# Antibody Fv substitutions against a Nocardiaceae hotdog domain-containing protein

The target is a hotdog domain-containing protein from Nocardiaceae.

Target sequence: MYRATLPLTHRPARDGSAVEAAHVPAYLALELASQAWADALSHASAGRLTAMDVMIVNVTSNFSRELLVGVADVEVSVTKVGRSSFSVDVAIDQHGERAALASFTLVRVVDGSASALTEDHRRVLDTLR

Starting Fv, with heavy chain (HC) and light chain (LC) each numbered sequentially: VH: QVQLQESGPGLVKPSETLSLTCTVSGFLDANSVIHWVRQAPGKGLEWLGVITLAGFTNYNTPFTSRLTISVDTSKNQFSLKLSSVTAADTAVYYCARSRMFPLDHWGQGTLVTVSS VL: EIVLTQSPDFQSVTPKEKVTITCRASQSVSLFLHWYQQKPDQSPKLLIKHASTLESGIPSRFSGSGSGTDFTLTINSLEAEDAATYYCQQYYFYPLTFGQGTKLEIK

Structure prediction before any mutation:
């Protein structure tokens, strides 16, 4: 399991006006979640397994509370490990309460093709369980 | 509270191997990683490499042929070996911890001088 | 490798003044830009993580902003103890890289 506290902000509207400052849209929360699992992989592997090595093949999410501008606490954990794929859960908390859970299925890719996880990859993923 | 302490010889002859130990006191969780960073006198910070508790390493490109970083988890000790040193390797050497991202705890540093 | 360019290299400042230090990355590092303070004969100390989050125990006169390639460290009311060298550092891509440093001195 990997934990971090990350900023949660939003972008101005396309016409330059401010977006509702308190509320953060779901797509920005999913961007945060993707950043979180990418960082967890790179950190745990010392860069041997990164976001550049995988493709997202499935995402499911549940938003149980409104997400607000500020900081968010994230927890990244590996839940399943297959031959060329693995699953990660990213839990997003604010103010001590669960706001979102995003589950990603990732496939290792080499030169455009799904490729088996190496023994080193499996050892990294085990540290994140 | 986590504390890091570098130790090793302060003087190394050219062409020999620089060898340092980082001893970590306090709690290291499974996601802790140890970095080595150096600073030549009057110069900026230079990242050398990192090691995970599982033993995965990443080295800065100029050092890939000369640098070895290792860990003894039973002693919370992390070793740095830099072979074939020259005067350009004279620096203060730091170990630093990252648990979640930035280097949040640093050792005090140890000066290593490469001289005949 | 990601090159971080700080500006200025050196600044002599008067206490109570506002100080701004910039860091520009050669390509986007998202929010993974951190700031360190190093006083003479001391180890670096983490000030700001993830561009804008103040590390615990750091005075509120320090702040950070930016994302992508352009980042700023601000000291809103300089104190004499803030005389130090300041480094930005990215932890987005390996190898990790530091800016060249900005030295602040007190007039």
């Amino acid at each position: 399991m990997y934990r971090a506290t990350l900023p949660l902000t939003h972008r101005p509207a396309r016409d330059g006006s401010a977006v509702e400052a308190a509320h953060v849209p779901a797509y920005l929360a999913l961007e945060l979640a993707s950043q979180a699992w990418a960082d967890a992989l790179s950190h745990a592997s010392a860069g041997r397994l990164t976001a550049m090595d995988v493709m997202i093949v499935n995402v499911t999410s549940n938003f149980s509370r409104e997400l607000l501008v500020g900081v968010a606490d994230v927890e990244v954990s590996v839940t399943k490990v297959g031959r060329s794929s693995f699953s990660v859960d990213v839990a997003i908390d604010q103010h001590g309460e669960r706001a979102a859970l995003a589950s990603f299925t990732l496939v290792r890719v080499v030169d455009g093709s799904a490729s088996a996880l190496t023994e080193d990859h499996r050892r990294v993923l085990d540290t994140l369980r | 509270q986590v504390q890091l302490q570098e130790s090793g010889p302060g003087l190394v002859k050219p062409s020999e191997t620089l060898s340092l130990t980082c001893t970590v006191s306090g709690f290291l969780d499974a996601n802790s990683v140890i970095h080595w960073v150096r600073q030549a006198p009057g110069k900026g910070l230079e990242w050398l490499g990192v090691i995970t508790l599982a033993g995965f390493t990443n080295y800065n490109t100029p050092f890939t042929s000369r640098l070895t970083i290792s860990v003894d988890t039973s002693k919370n000790q992390f070793s740095l070996k830099l072979s074939s040193v020259t005067a350009a390797d004279t620096a203060v050497y730091y170990c630093a911890r990252s648990r979640m991202f930035p280097l949040d705890h640093w050792g005090q540093g140890t000066l290593v001088t490469v001289s005949s | 490798e990601i090159v971080l360019t700080q500006s200025p290299d050196f600044q002599s400042v008067t206490p109570k003044e506002k100080v701004t230090i910039t860091c520009r990355a050669s390509q986007s590092v998202s929010l993974f830009l951190h700031w360190y303070q190093q006083k003479p004969d001391q180890s670096p100390k983490l000030l700001i993580k993830h561009a804008s989050t103040l590390e615990s125990g750091i005075p509120s006169r320090f702040s950070g902003s930016g994302s992508g390639t352009d980042f700023t460290l601000t000291i809103n009311s300089l104190e004499a103890e803030d005389a130090a060298t300041y480094y930005c550092q990215q932890y987005y891509f390996y190898p990790l890289t530091f800016g060249q440093g900005t030295k602040l001195e007190i007039k």

The structures and binding effects described here, however plausible, are computed and have not been measured.

## The binder loops around target residues 43 to 48

The first trial makes the substitution HC Val33Ser in CDR-H1, where the valine rests against His43 on a target helix. The variant ranks far worse than the starting Fv, which remains the working design. It has no reliable modelled pose, so the reason is an inference: serine is probably too small and polar to replace valine's nonpolar surface beside the histidine ring.

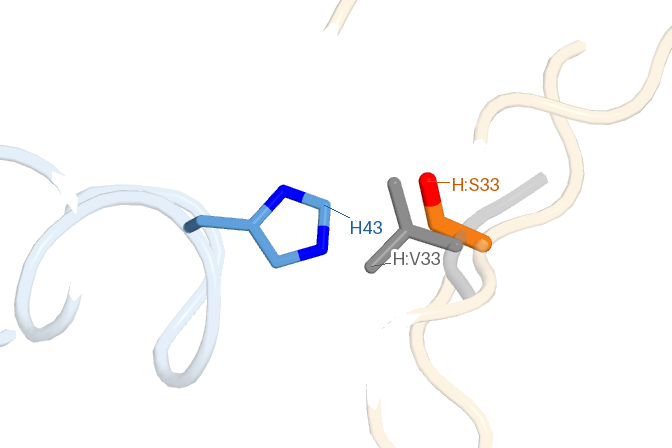
HC Val33Ser beside target His43, with the old side chain in gray, the new one in orange and the target in blue. In every panel, a dashed line is a polar contact in that particular model; the text counts only contacts that most of the models share.

HC Phe56Leu changes a CDR-H2 residue whose ring lies against target Arg48, Asp120, Arg123 and Val124. Predicted affinity rises, and Leu56 enters the working design. The leucine contacts target Ser45 and Asp120, and HC Thr52 also meets Ser45, although HC Ala54 loses its backbone hydrogen bond to target Arg123. A less bulky aliphatic side chain may let the loop settle closer to Ser45.

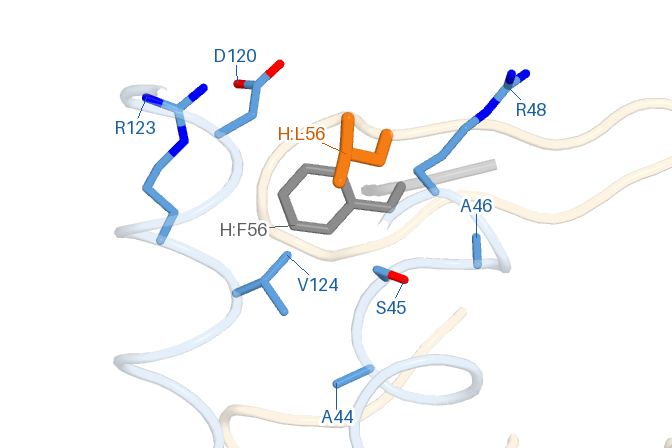
HC Phe56Leu among target Ser45, Arg48, Asp120, Arg123 and Val124.

In CDR-L3, LC Tyr94Arg replaces a ring that covers Ala46 and Gly47 in a target loop. This variant ranks far worse and is dropped. Its position on the target is uncertain. Alanine and glycine offer a flat, uncharged surface, which probably suits an aromatic ring much more than a flexible, charged side chain.

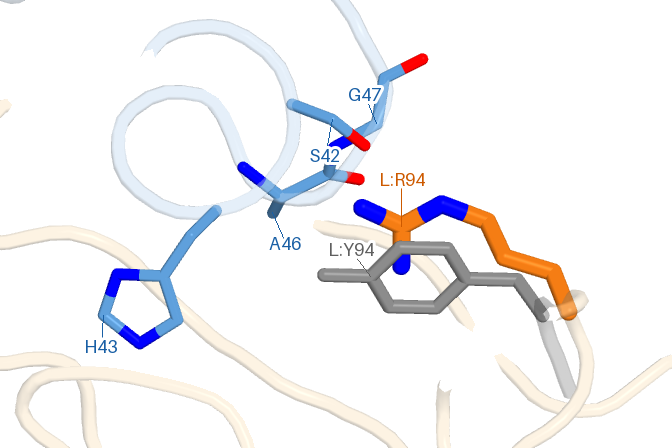
LC Tyr94Arg, laid onto the earlier design's pose, near target Ser42, His43, Ala46 and Gly47.

The next trial is HC Val33Tyr, at a valine that now only grazes target His43. Predicted affinity falls sharply, so the valine stays. No dependable pose emerges, but tyrosine may be too large for the space. Since serine also fares badly, the position seems to need a compact, nonpolar side chain, perhaps partly to support the binder's own loops.

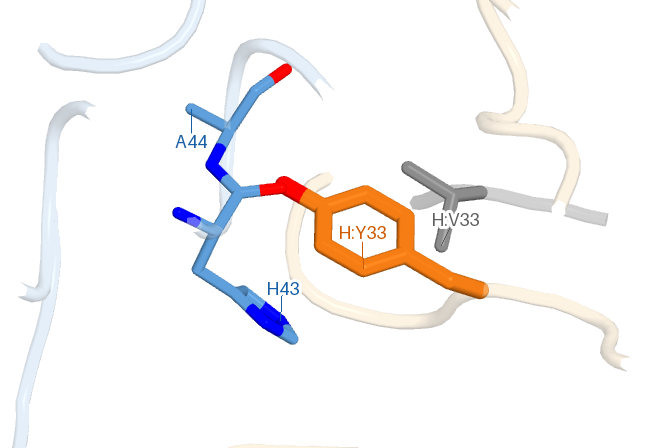
HC Val33Tyr next to target His43 and Ala44.

HC Thr52Leu alters a CDR-H2 threonine that sits against target Ser45 and Ala46. The result ranks far worse than the working design, which keeps Thr52. The variant cannot be placed with confidence. Leucine is longer and lacks the hydroxyl, so it may crowd the spot where the target helix turns into a loop.

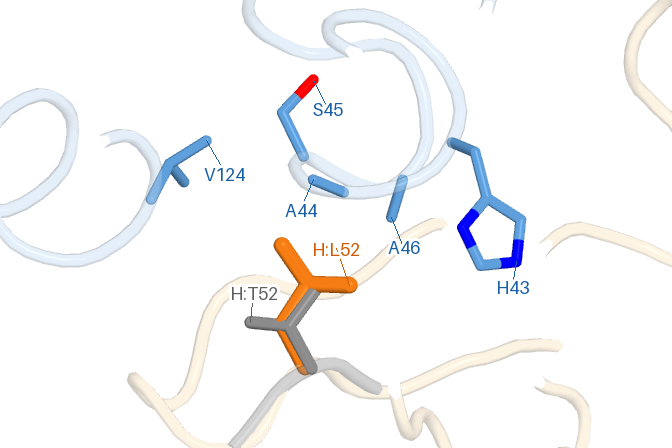
HC Thr52Leu, superimposed on the earlier design's pose, with target His43, Ala44, Ser45, Ala46 and Val124.

Further along CDR-H2, HC Asn58Val replaces an asparagine that touches target Ala46 and hydrogen bonds to its backbone. There is a large fall in predicted affinity, and Asn58 is retained. The modelled complex is too uncertain to read contacts from. A valine side chain cannot make the hydrogen bond, which is a likely part of the cost.

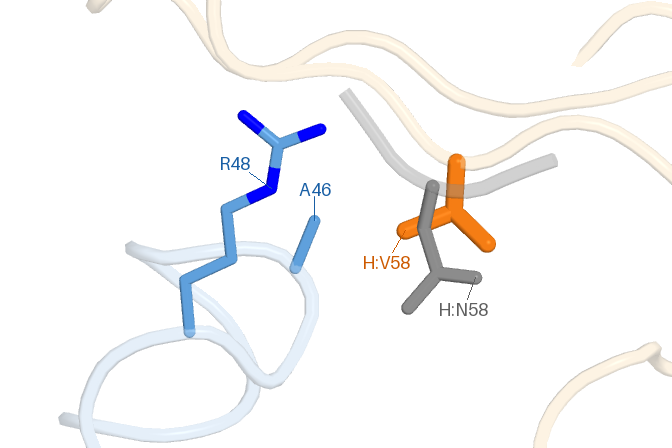
HC Asn58Val near target Ala46 and Arg48.

## The helical surfaces at target Asp39 and Thr127

LC Phe32Lys, in CDR-L1, exchanges a phenylalanine that leans on target Asp39. The variant ranks better and becomes the working design. Lys32 forms a salt bridge with Asp39. The gain probably comes from giving the carboxylate a positive partner in place of a nonpolar ring.

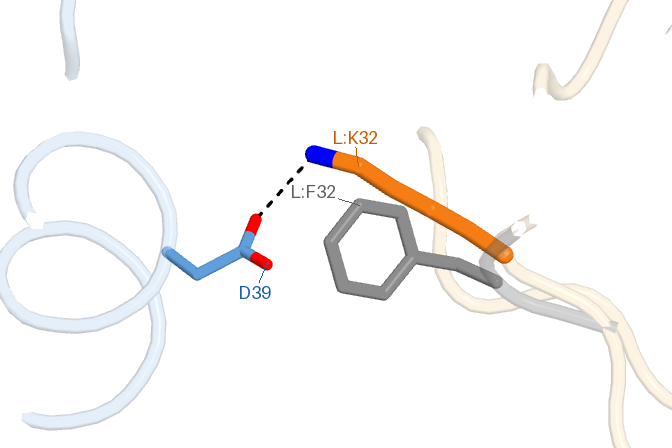
LC Phe32Lys at target Asp39, with the old binder laid onto the new pose.

HC Ala30Lys lengthens a CDR-H1 residue that makes only slight contact with target Thr127. Predicted affinity is essentially unchanged, and the working design keeps Ala30. The lysine lies against Thr127, while HC Met100 gains contact with target His43 and loses it with Arg3. This lysine forms no salt bridge, and its added contact appears to be worth little.

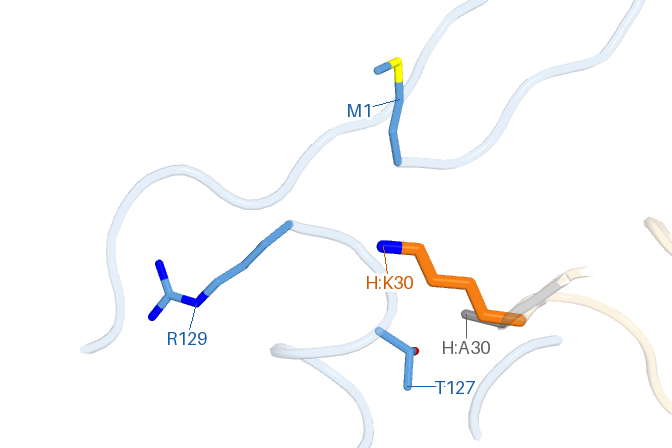
HC Ala30Lys with target Met1, Thr127 and Arg129.

## The target loop from Ala46 to Arg48

LC Tyr94Leu puts an aliphatic side chain in place of the ring over target Ala46 and Gly47. It ranks worse and is not carried forward. Leucine only brushes those residues, and HC Leu56 loses its contact with target Asp120. Taken with the arginine result, this suggests that hydrophobicity alone is insufficient and that tyrosine's broad, flat shape matters.

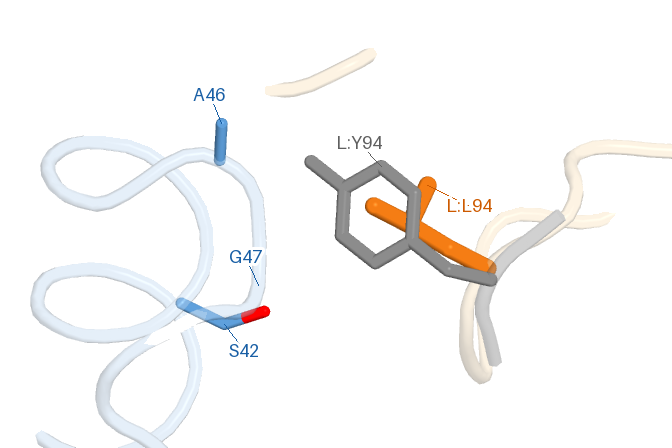
LC Tyr94Leu beside target Ser42, Ala46 and Gly47.

HC Leu56Val shortens a side chain that reaches target Ser45, Arg48 and Asp120 in the working design. Predicted affinity falls, so Leu56 stays. Valine keeps only the Ser45 contact. Elsewhere, HC Asn31 meets target Tyr2 and LC Phe93 meets target Met52, but HC Met100 parts from target Arg3 and LC His50 from target Leu6. Valine is probably too short to span the gap between the target loop and the helix bearing Asp120.

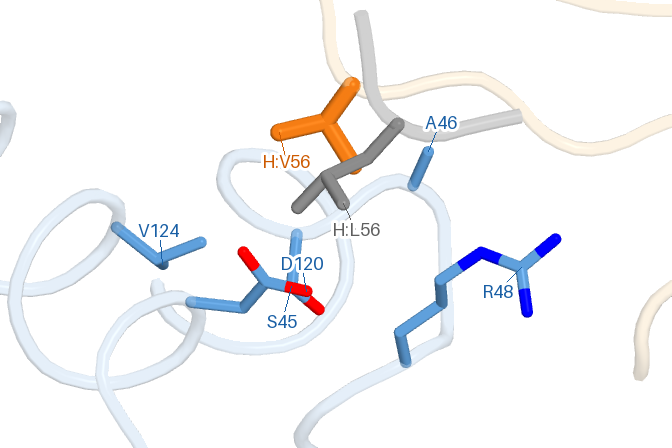
HC Leu56Val among target Ser45, Ala46, Arg48, Asp120 and Val124.

## The target's N-terminal strand

In CDR-H3, HC Met100Ser replaces a methionine that lies along target Tyr2, Arg3 and Ala4. The variant ranks better, and Ser100 joins the working design. Serine still touches Tyr2, and its backbone hydrogen bonds to target Tyr2 and His43. HC Ser98 gains a hydrogen bond to His43 as the backbones of HC Asn31 and Arg99 lose theirs, and HC Ala30 settles against target Thr127. The smaller side chain may let CDR-H3 bring its backbone into a more favorable hydrogen bonding arrangement.

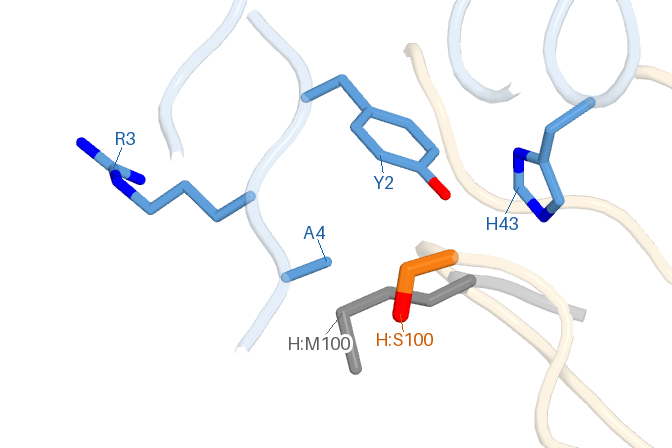
HC Met100Ser with target Tyr2, Arg3, Ala4 and His43.

LC Ser52Ile changes a CDR-L2 serine that just reaches target Pro7. The ranking stays about level, and the serine is kept. Isoleucine makes fuller contact with the proline, but this spot may be too peripheral for extra nonpolar surface to matter.

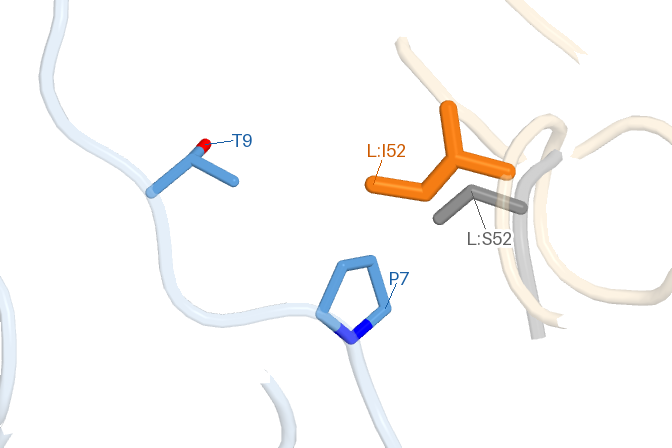
LC Ser52Ile near target Pro7 and Thr9.

## CDR-H1 and CDR-H2 at target Ala46 and the C-terminal helix

HC Asn58Val is tried again, now in a working design that carries LC Lys32 and HC Ser100. The asparagine still contacts target Ala46 and hydrogen bonds to its backbone. Predicted affinity falls, and the substitution is set aside. This time the contacts can be read: valine rests on Ala46 without the hydrogen bond. That supports the inference that the polar amide is what this position contributes.

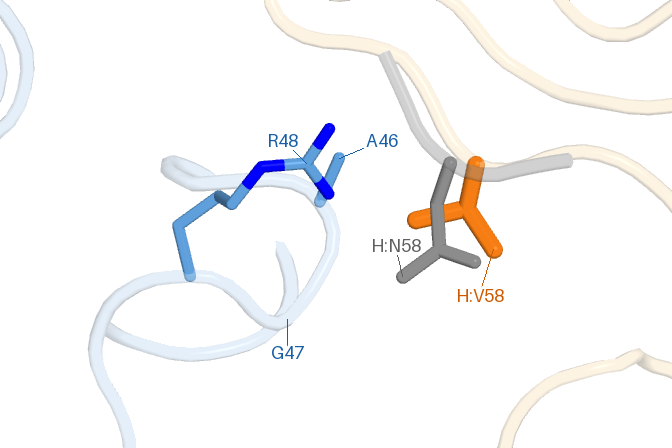
HC Asn58Val beside target Ala46, Gly47 and Arg48.

The next trial combines HC Asn31His with HC Ala54Ile. Asn31 has only glancing contact with target Met1, Tyr2, His43, Ala44, Thr127 and Leu128, and Ala54 scarcely reaches target Arg123. The pair ranks better, and both substitutions pass into the working design.

His31 fits against target Met1, Tyr2, Thr127 and Leu128, and its backbone hydrogen bonds to His43. Ile54 lies against target Arg123 and Val124, with a backbone hydrogen bond to Arg123. In CDR-H3, Ser100 gains a hydrogen bond to the backbone of target Arg3, and the Phe101 backbone gains one to target His43. Both larger side chains plausibly fill loosely occupied space, but because they arrive together, neither can be given the credit alone.

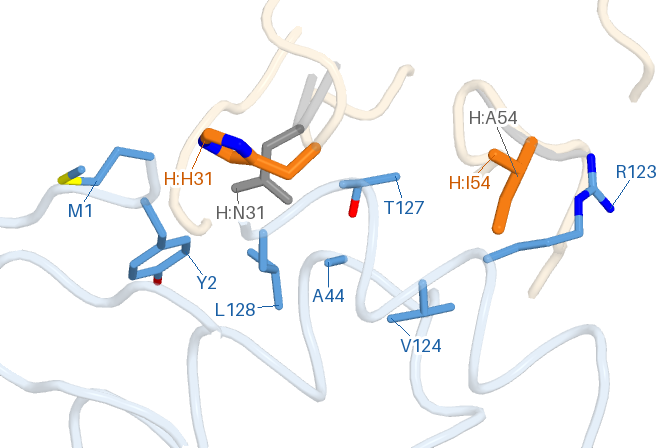
HC Asn31His and HC Ala54Ile with target Met1, Tyr2, Arg123, Val124, Thr127 and Leu128.

HC His31Leu replaces the ring that sits among target Met1, Tyr2, Thr127 and Leu128. Predicted affinity holds about steady, and His31 remains. Leucine contacts the same residues and keeps the backbone hydrogen bond to target His43. The HC Arg99 backbone gains a bond to His43, while HC Ser98 and Ser100 lose theirs, and Ser100 also loses its bond to target Arg3. Filling this space seems to matter more than the particular chemistry of histidine.

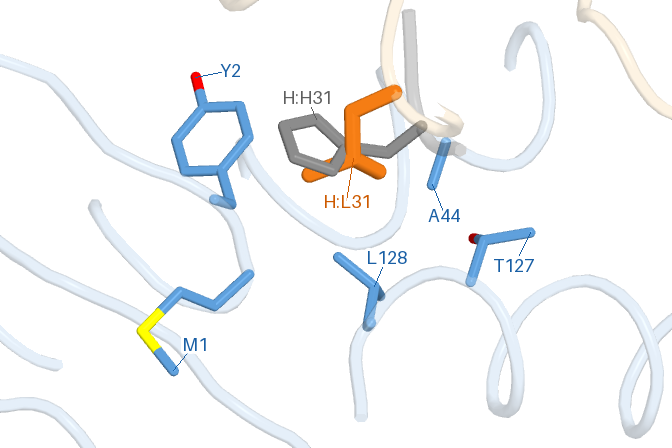
HC His31Leu among target Met1, Tyr2, Ala44, Thr127 and Leu128.

HC Leu56Ile moves the branch point of the side chain that touches target Ser45, Arg48 and Asp120. The variant ranks about the same, so the working design keeps leucine. Isoleucine gives up Ser45 but holds Arg48 and Asp120, the reverse of valine. This suggests that reaching Arg48 and Asp120 is the more useful role for an aliphatic residue here.

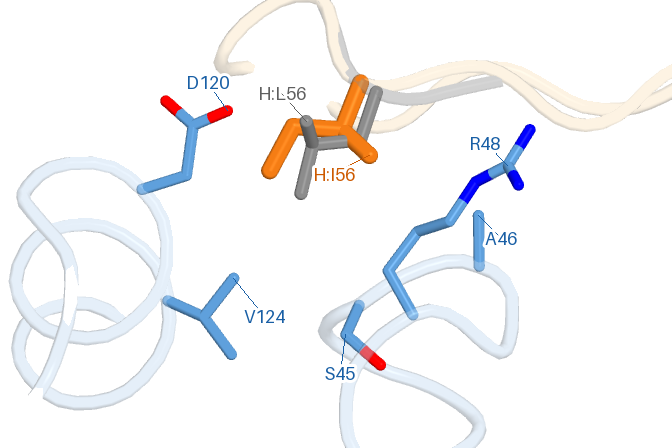
HC Leu56Ile with target Ser45, Ala46, Arg48, Asp120 and Val124.

## The whole interface

The best design overall carries HC Asn31His, Ala54Ile, Phe56Leu and Met100Ser, together with LC Phe32Lys. It ranks far better than the starting Fv, and its interface is predicted with confidence.

Final sequence: VH: QVQLQESGPGLVKPSETLSLTCTVSGFLDAHSVIHWVRQAPGKGLEWLGVITLIGLTNYNTPFTSRLTISVDTSKNQFSLKLSSVTAADTAVYYCARSRSFPLDHWGQGTLVTVSS VL: EIVLTQSPDFQSVTPKEKVTITCRASQSVSLKLHWYQQKPDQSPKLLIKHASTLESGIPSRFSGSGSGTDFTLTINSLEAEDAATYYCQQYYFYPLTFGQGTKLEIK

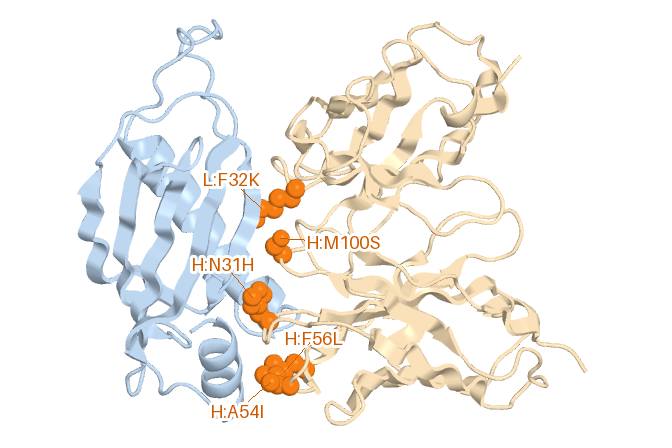
The final complex, with the target in pale blue, the binder in pale orange and the side chains that differ from the start as orange spheres.

The predictions favor a binder that surrounds target His43 with compact side chains and hydrogen bonds. Valine suits HC 33, and serine is preferred to methionine at HC 100, where CDR-H3 bonds to both His43 and the target's N-terminal strand. Nearby, target Asp39 is better matched by lysine than by phenylalanine at LC 32.

Along target Ser45 to Arg48, the favored residues are a small threonine at HC 52, a hydrogen bonding asparagine at HC 58 and a flat tyrosine at LC 94. HC 56 does best with a mid-sized aliphatic side chain, either leucine or isoleucine. Toward the target's C-terminal helix, the predictions favor histidine or leucine at HC 31 in combination with isoleucine at HC 54.

Extra contact from lysine at HC 30 or isoleucine at LC 52 leaves predicted affinity much the same. The changes to avoid, by these predictions, are a small polar or large aromatic residue at HC 33, added bulk at HC 52, a side chain as short as valine or as large as phenylalanine at HC 56, and loss of the amide at HC 58 or the ring at LC 94.